Designing a nanobody against a Novosphingobium DUF3253 protein

The site on this DUF3253 domain-containing protein from Novosphingobium poses a problem of mixed chemistry. Aromatic and aliphatic side chains on its strands and loops lie among arginines and acids, so a binder has to cover greasy surface without stranding polar groups. All structures and binding outcomes here are predictions from modeled complexes, and none is measured.

Target: MKVDQRGARSEIVVDAELVNWMLVRDIDPFDHAKVRVRLAGQILKDRLGRFADRSWIITSPVRSRRHLIAAGAVVRTHGSTYRLLRRSDREDLELD

Starting nanobody: EVQLVESGGGLVQAGGSLRLSCVASGITIGGDMMAWYRQPPGNERDWVATIFLRLTFYADSVKGRFTVSRDNAKNTLYLQMNSLEPEDTATYYCWDSSNNIWGQGTLVTVSS

A model of the two together, with the target as the first chain:
């Protein structure tokens, strides 16, 4: 098979991990076509030093929706990049 | 100068209640993501509660006993603590995500 001695790709910078995460739909009550998606979850390994492990946080909106938002994915928000671990058993949330 | 100042701590018997306040100045807290943390004597800081707009989250150890809330007119974050237990003894800190600032803390001591 092909040789890839250098590890092939640049390591993606992950700012933190989220566990027990769920989607938060941020829907404009006056214009339902304006939907942003945020994540809520327990943060782990925050490289930016903002949060203690297992704090519940809500992220800034996700920058792209063409990627599958699923366990194991790396998701970019306007504020940070998160590795998603196990998804919450709770239902996704909605903001007014 | 952006500042958060906690108050309302004190000595209380187990089963009692306290309400902590966190008054912000130099910023308008509005709908910011804000949180309460606590540091038990000799231990690491633990997360207690988060509020963002109308969403609230609680540590399992305090769920059902503590309520986080905010009064935007008073630029103040609250933590209502009911059914206090000795394990709730800690210095309680509020935190504002937008400015990444902490208050000075307020000590809560729960006696048996």
């Amino acid at each position: 098979m092909k040789v890839d001695q250098r590890g092939a790709r640049s390591e993606i910078v992950v700012d933190a991990e989220l566990v027990n995460w769920m989607l938060v739909r941020d829907i404009d009550p006056f214009d339902h076509a304006k939907v942003r998606v945020r994540l809520a979850g327990q943060i782990l390994k925050d490289r930016l030093g903002r949060f203690a492990d297992r704090s519940w946080i809500i992220t800034s909106p996700v920058r792209s929706r063409r990627h599958l938002i699923a366990a194991g994915a790396v998701v970019r928000t306007h504020g940070s990049t998160y590795r998603l671990l196990r998804r919450s058993d709770r239902e996704d949330l909605e903001l007014d | 100068e952006v500042q958060l100042v906690e108050s309302g701590g004190g000595l209380v018997q187990a089963g009692g209640s306290l309400r902590l306040s966190c008054v912000a100045s130099g910023i308008t807290i509005g709908g910011d993501m804000m949180a309460w943390y606590r540091q038990p004597p000799g231990n690491e800081r633990d997360w207690v509660a988060t509020i963002f707009l109308r969403l609230t989250f609680y540590a399992d150890s305090v769920k059902g006993r503590f309520t986080v809330s905010r009064d935007n007119a008073k630029n103040t974050l609250y933590l209502q603590m009911n059914s206090l237990e000795p394990e709730d003894t800690a210095t309680y800190y509020c935190w504002d995500s937008s400015n990444n600032i902490w208050g000075q803390g307020t000590l809560v001591t729960v006696s048996s």

Numbering is sequential along each chain, with no antibody scheme applied. Every edit is in the binder and is made on the running best, initially the starting design.

1. L53G with F57Y greatly weakens predicted binding. In the binder's CDR2, L53 lies against target L95, and F57 against the strand residues W56 and I58. Glycine removes a side chain and loosens the backbone, while tyrosine adds a hydroxyl to a hydrophobic contact. Either could be costly, but the variant has no reliable pose to inspect.

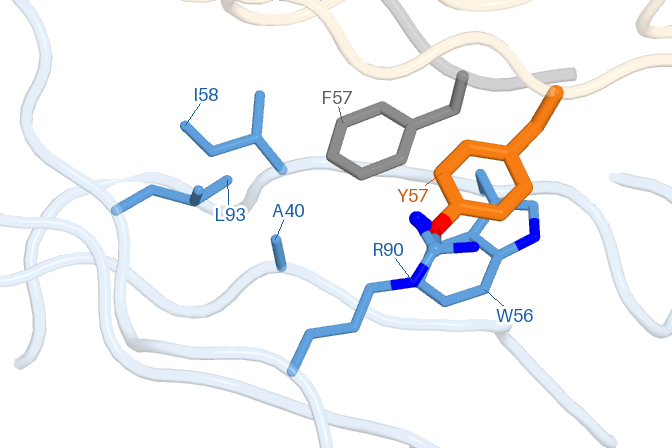
F57Y near target W56, I58 and L93, with the old side chain in gray, the new one in orange and target residues in blue. Here and below, any dashes link polar atoms that lie close in one sampled model; the text counts only contacts that most of the models share.

2. The predicted outcome of L53V with F57L is a large loss of binding, again without a dependable pose. Both positions stay hydrophobic but shrink, which suggests that greasiness alone is not enough to cover target L95, W56 and I58.

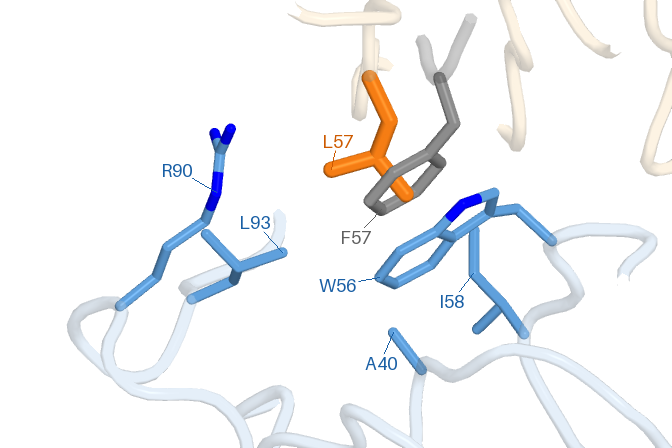
F57L beside target W56, I58 and L93.

3. In simulations of the complex, the R54N and L55W variant is predicted to bind far less favorably than the running best. Binder R54 forms a salt bridge with target D96 and a hydrogen bond to the E94 backbone, while binder L55 rests on target L93 and L95. Asparagine may be too short, or tryptophan too bulky; the uncertain pose cannot tell us which.

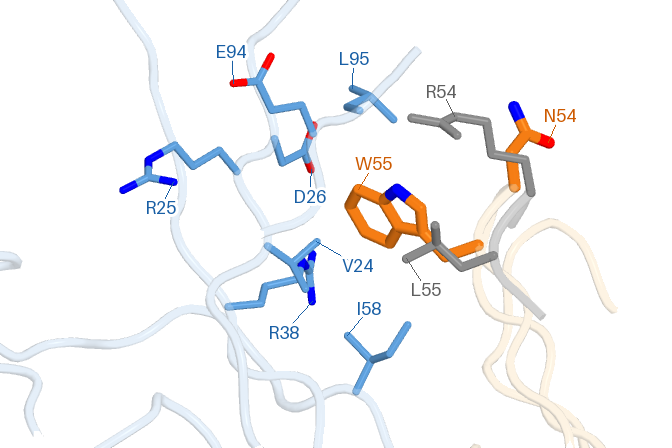
L55W and R54N with target V24, E94 and L95.

4. Judged against the running best, T50Y with F52M sharply diminishes predicted binding. In CDR2, T50 contacts target W56 and hydrogen-bonds to its backbone, and F52 touches target R38, I58 and L95. No convincing pose emerges. Tyrosine probably cannot put its hydroxyl where threonine does, and methionine gives up a rigid ring.

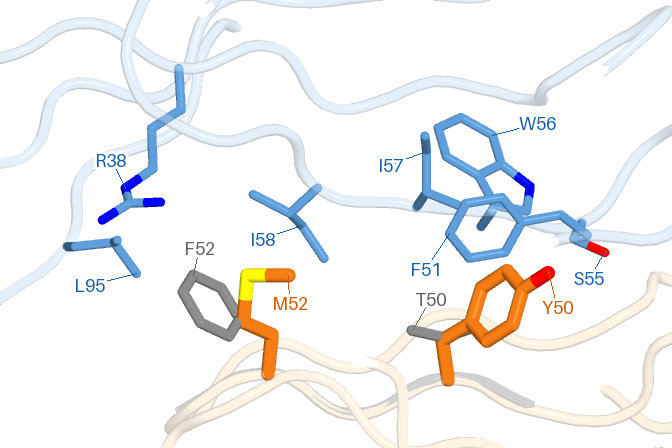
F52M and T50Y, laid onto the earlier pose, near target R38, W56, I58 and L95.

5. For T50L with F57V, the prediction is a major setback, with no settled pose. Leucine has no hydroxyl to offer the target W56 backbone, and valine has much less surface for W56 and I58, so both edits are suspects.

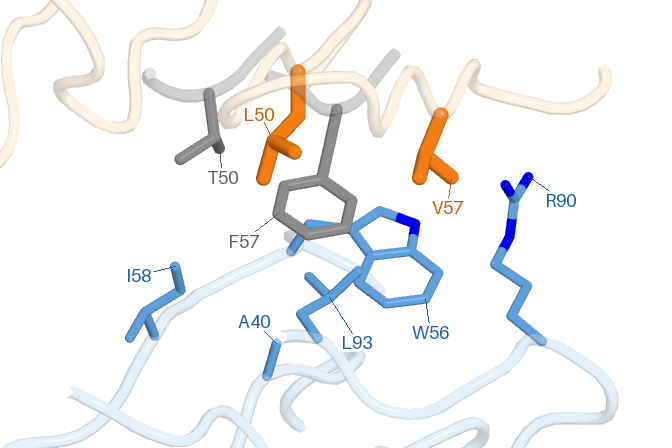
F57V and T50L around target W56 and I58.

6. F57V alone greatly weakens predicted binding and leaves the pose uncertain. This edit is enough to account for the previous result, so T50L remains unjudged. A small branched side chain presumably cannot span target W56 and I58 as the ring does.

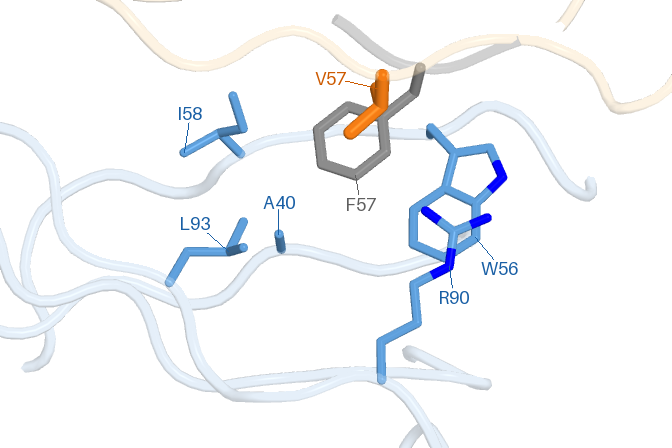
F57V facing target W56, I58 and L93.

7. The predicted outcome of L53I with S97M is a gain in binding. Binder I53 keeps the contact with target L95. In CDR3, S97 has no steady partner, whereas M97 reaches target F51 and I57; binder L55 also picks up target V24. The added hydrophobic contact is a plausible cause, though neither edit is tested alone. Both carry forward in the new running best.

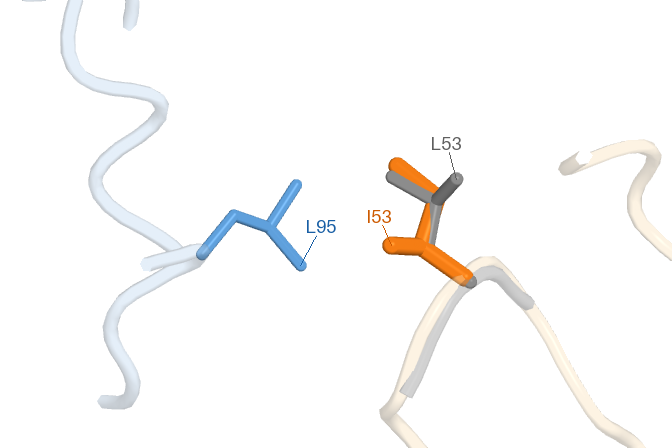
L53I next to target L95.

8. The F52I variant is computed to bind far less favorably than the running best, and has no trustworthy pose. Phenylalanine here bridges target R38, I58 and L95, joining the strands to the terminal loop. Its broad face suits both arginine and aliphatic neighbors, and isoleucine probably cannot serve all three.

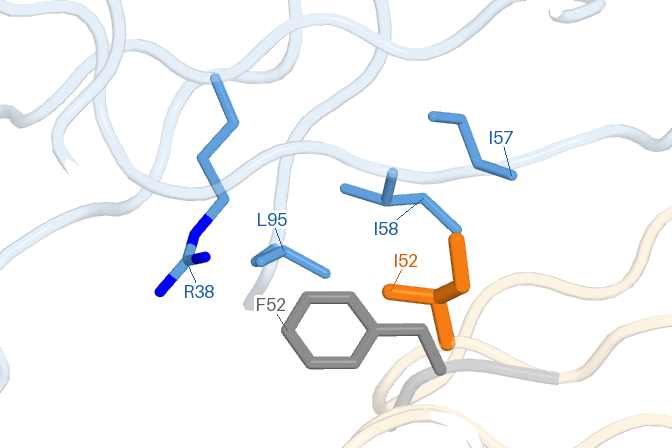
F52I, superposed on the earlier pose, among target R38, I58 and L95.

9. Against the running best, R54Q improves predicted binding. The salt bridge to target D96 goes, as does the contact of binder L55 with target V24. In exchange, Q54 hydrogen-bonds to the backbone of target E94 and D96 and lies along L95 and D96. An exposed salt bridge is often worth little in water, and fitting the backbone seems to matter more here. Q54 joins the running best.

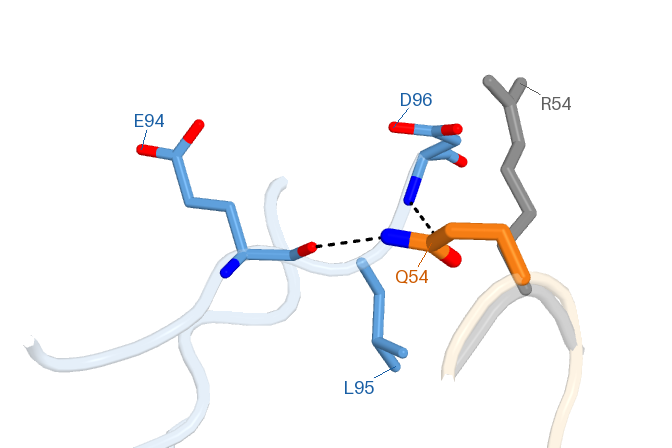
R54Q alongside target E94, L95 and D96.

10. M33D with Q54R amounts to a major predicted setback, with no reliable pose. Restoring arginine undoes the last gain, but earlier designs dock with it, so suspicion falls mainly on aspartate. M33, in CDR1, covers target I57 and I58, where a carboxylate would shed water without finding a partner.

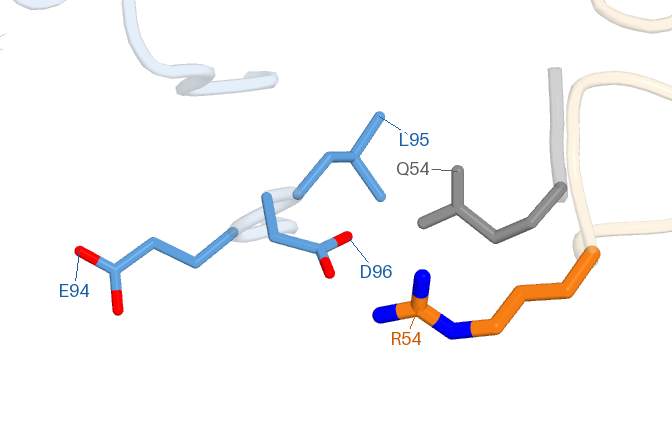
Q54R with target E94, L95 and D96.

11. F57L, now alone, severely weakens predicted binding. In the running best, the ring touches target L93 as well as W56 and I58; with leucine, the model finds no secure placement. As with valine, the inference is that an aliphatic side chain covers this patch poorly.

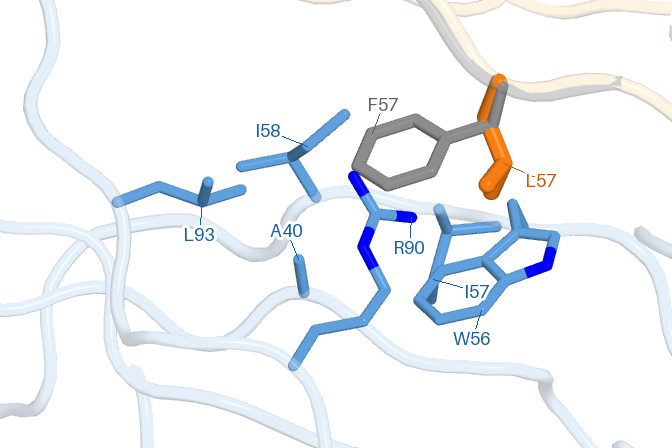
F57L, overlaid on the earlier pose, near target W56, I58 and L93.

12. The computed outcome of L55T with F57I is a large loss of binding, and the pose is unresolved. Threonine offers target L93 and L95 a smaller, more polar partner, while isoleucine again removes the ring beside target W56 and I58. Given the earlier results at binder position 57, L55T need not be responsible.

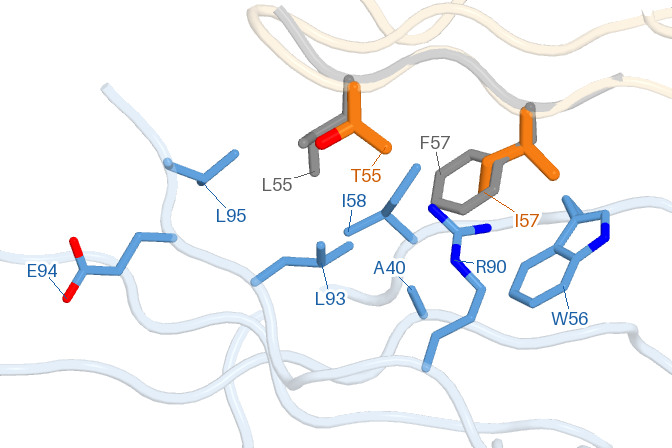
F57I and L55T, set on the earlier pose, with target W56, I58, L93 and L95.

13. The M33I variant is predicted to bind less favorably than the running best. Both side chains touch target I57 and I58, so the contacts do not explain the loss. Flexible, unbranched methionine may simply fit them more closely.

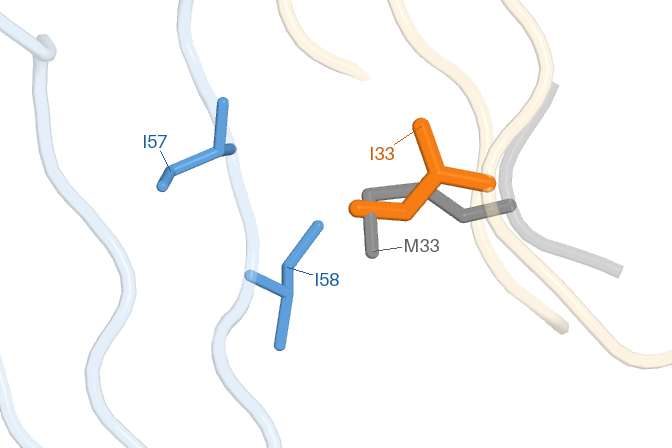
M33I against target I57 and I58.

14. Relative to the running best, M33I with L55Y greatly diminishes predicted binding. Binder I33 now touches only target I58. Y55 keeps target L93 and gains a hydrogen bond to the E94 backbone, but loses L95. Binder Q54 also loses both backbone hydrogen bonds, and F52 parts from target R38. The loss exceeds that of M33I alone, suggesting that tyrosine unsettles its CDR2 neighbors.

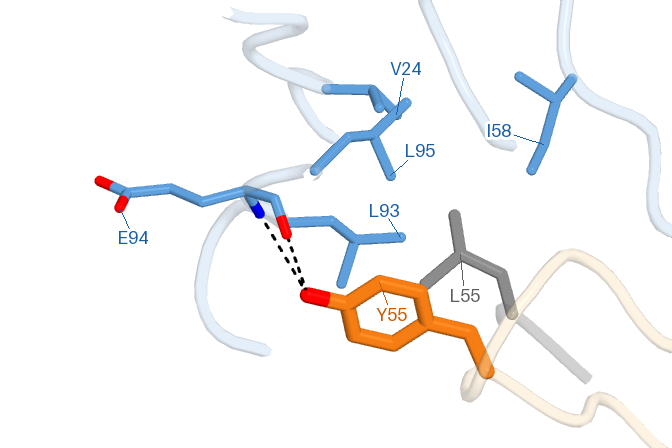
L55Y near target L93, E94 and L95.

15. The prediction for M33I with M97F is a major setback, with no credible pose. These methionines cover target I57 and I58, and target F51, respectively. M33I alone costs less, so the rigid ring at binder position 97 probably adds a poor fit, at least in this combination.

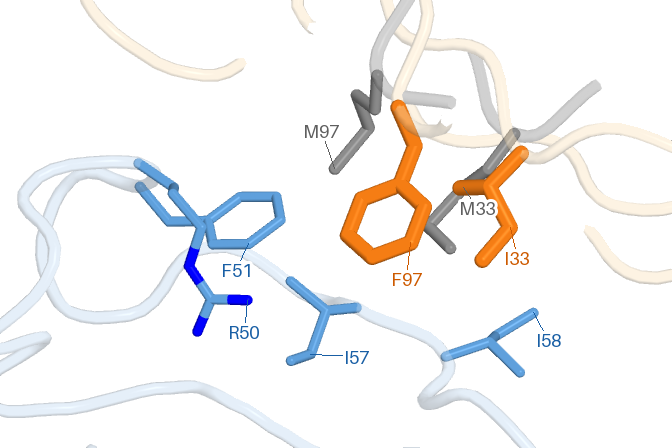
M97F and M33I with target F51, I57 and I58.

16. G30S with W95Y improves predicted binding. Binder position 30, in CDR1, has no steady target contact before or after. In CDR3, W95 leans on target R50 and F51, whereas Y95 keeps F51 and hydrogen-bonds to the R50 backbone. Binder T50 also regains contact with target W56. The new hydrogen bond is an attractive explanation, but serine could help indirectly by shaping its loop. Both edits are kept.

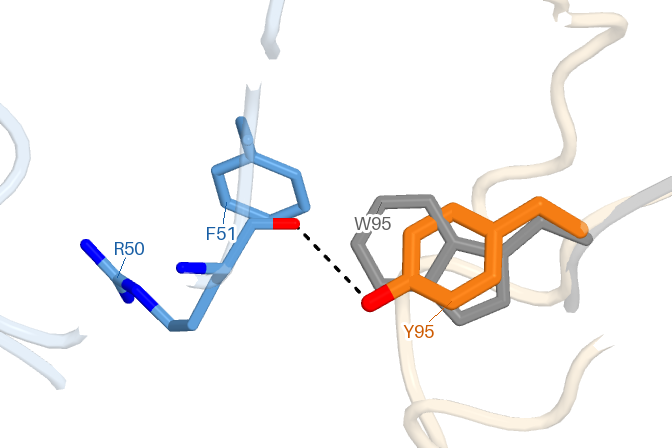
W95Y beside target R50 and F51.

This last variant is the best overall. It carries G30S, L53I, R54Q, W95Y and S97M, has a confidently modeled interface, and is predicted to bind far better than the starting design.

Final nanobody: EVQLVESGGGLVQAGGSLRLSCVASGITISGDMMAWYRQPPGNERDWVATIFIQLTFYADSVKGRFTVSRDNAKNTLYLQMNSLEPEDTATYYCYDMSNNIWGQGTLVTVSS

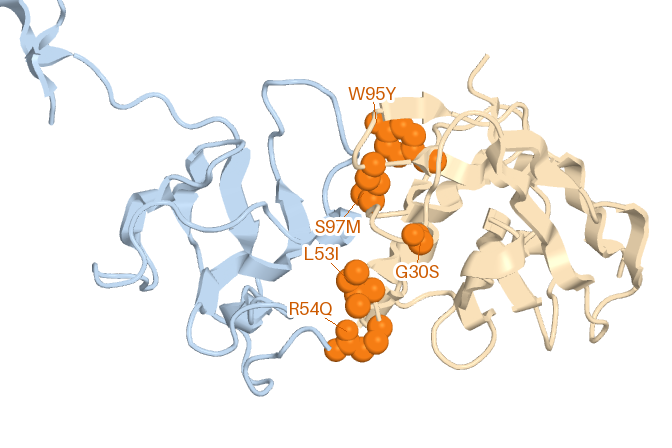
The final complex, with the target in pale blue, the binder in pale orange and the changed side chains as orange spheres.

The predictions favor a hydrophobic center with well-placed neutral hydrogen bonds around it. Binder positions 52 and 57 call for phenylalanine, covering target R38, W56, I58 and L95, and position 33 prefers methionine against target I57 and I58. The best design also sets binder I53 and L55 against the leucines of the target's terminal loop, and M97 against target F51, though the support for these comes from paired edits.

For polar contacts, the models favor glutamine over arginine at binder position 54, and retain T50 and Y95 as partners for the backbone of target W56 and R50. Framework Y37 and W47, never varied, hold target S55 and W56. The predictions argue against aliphatic replacements for either CDR2 phenylalanine and against isoleucine at binder position 33. Less directly, they discourage an acid at that position and large aromatics at binder positions 55 and 97.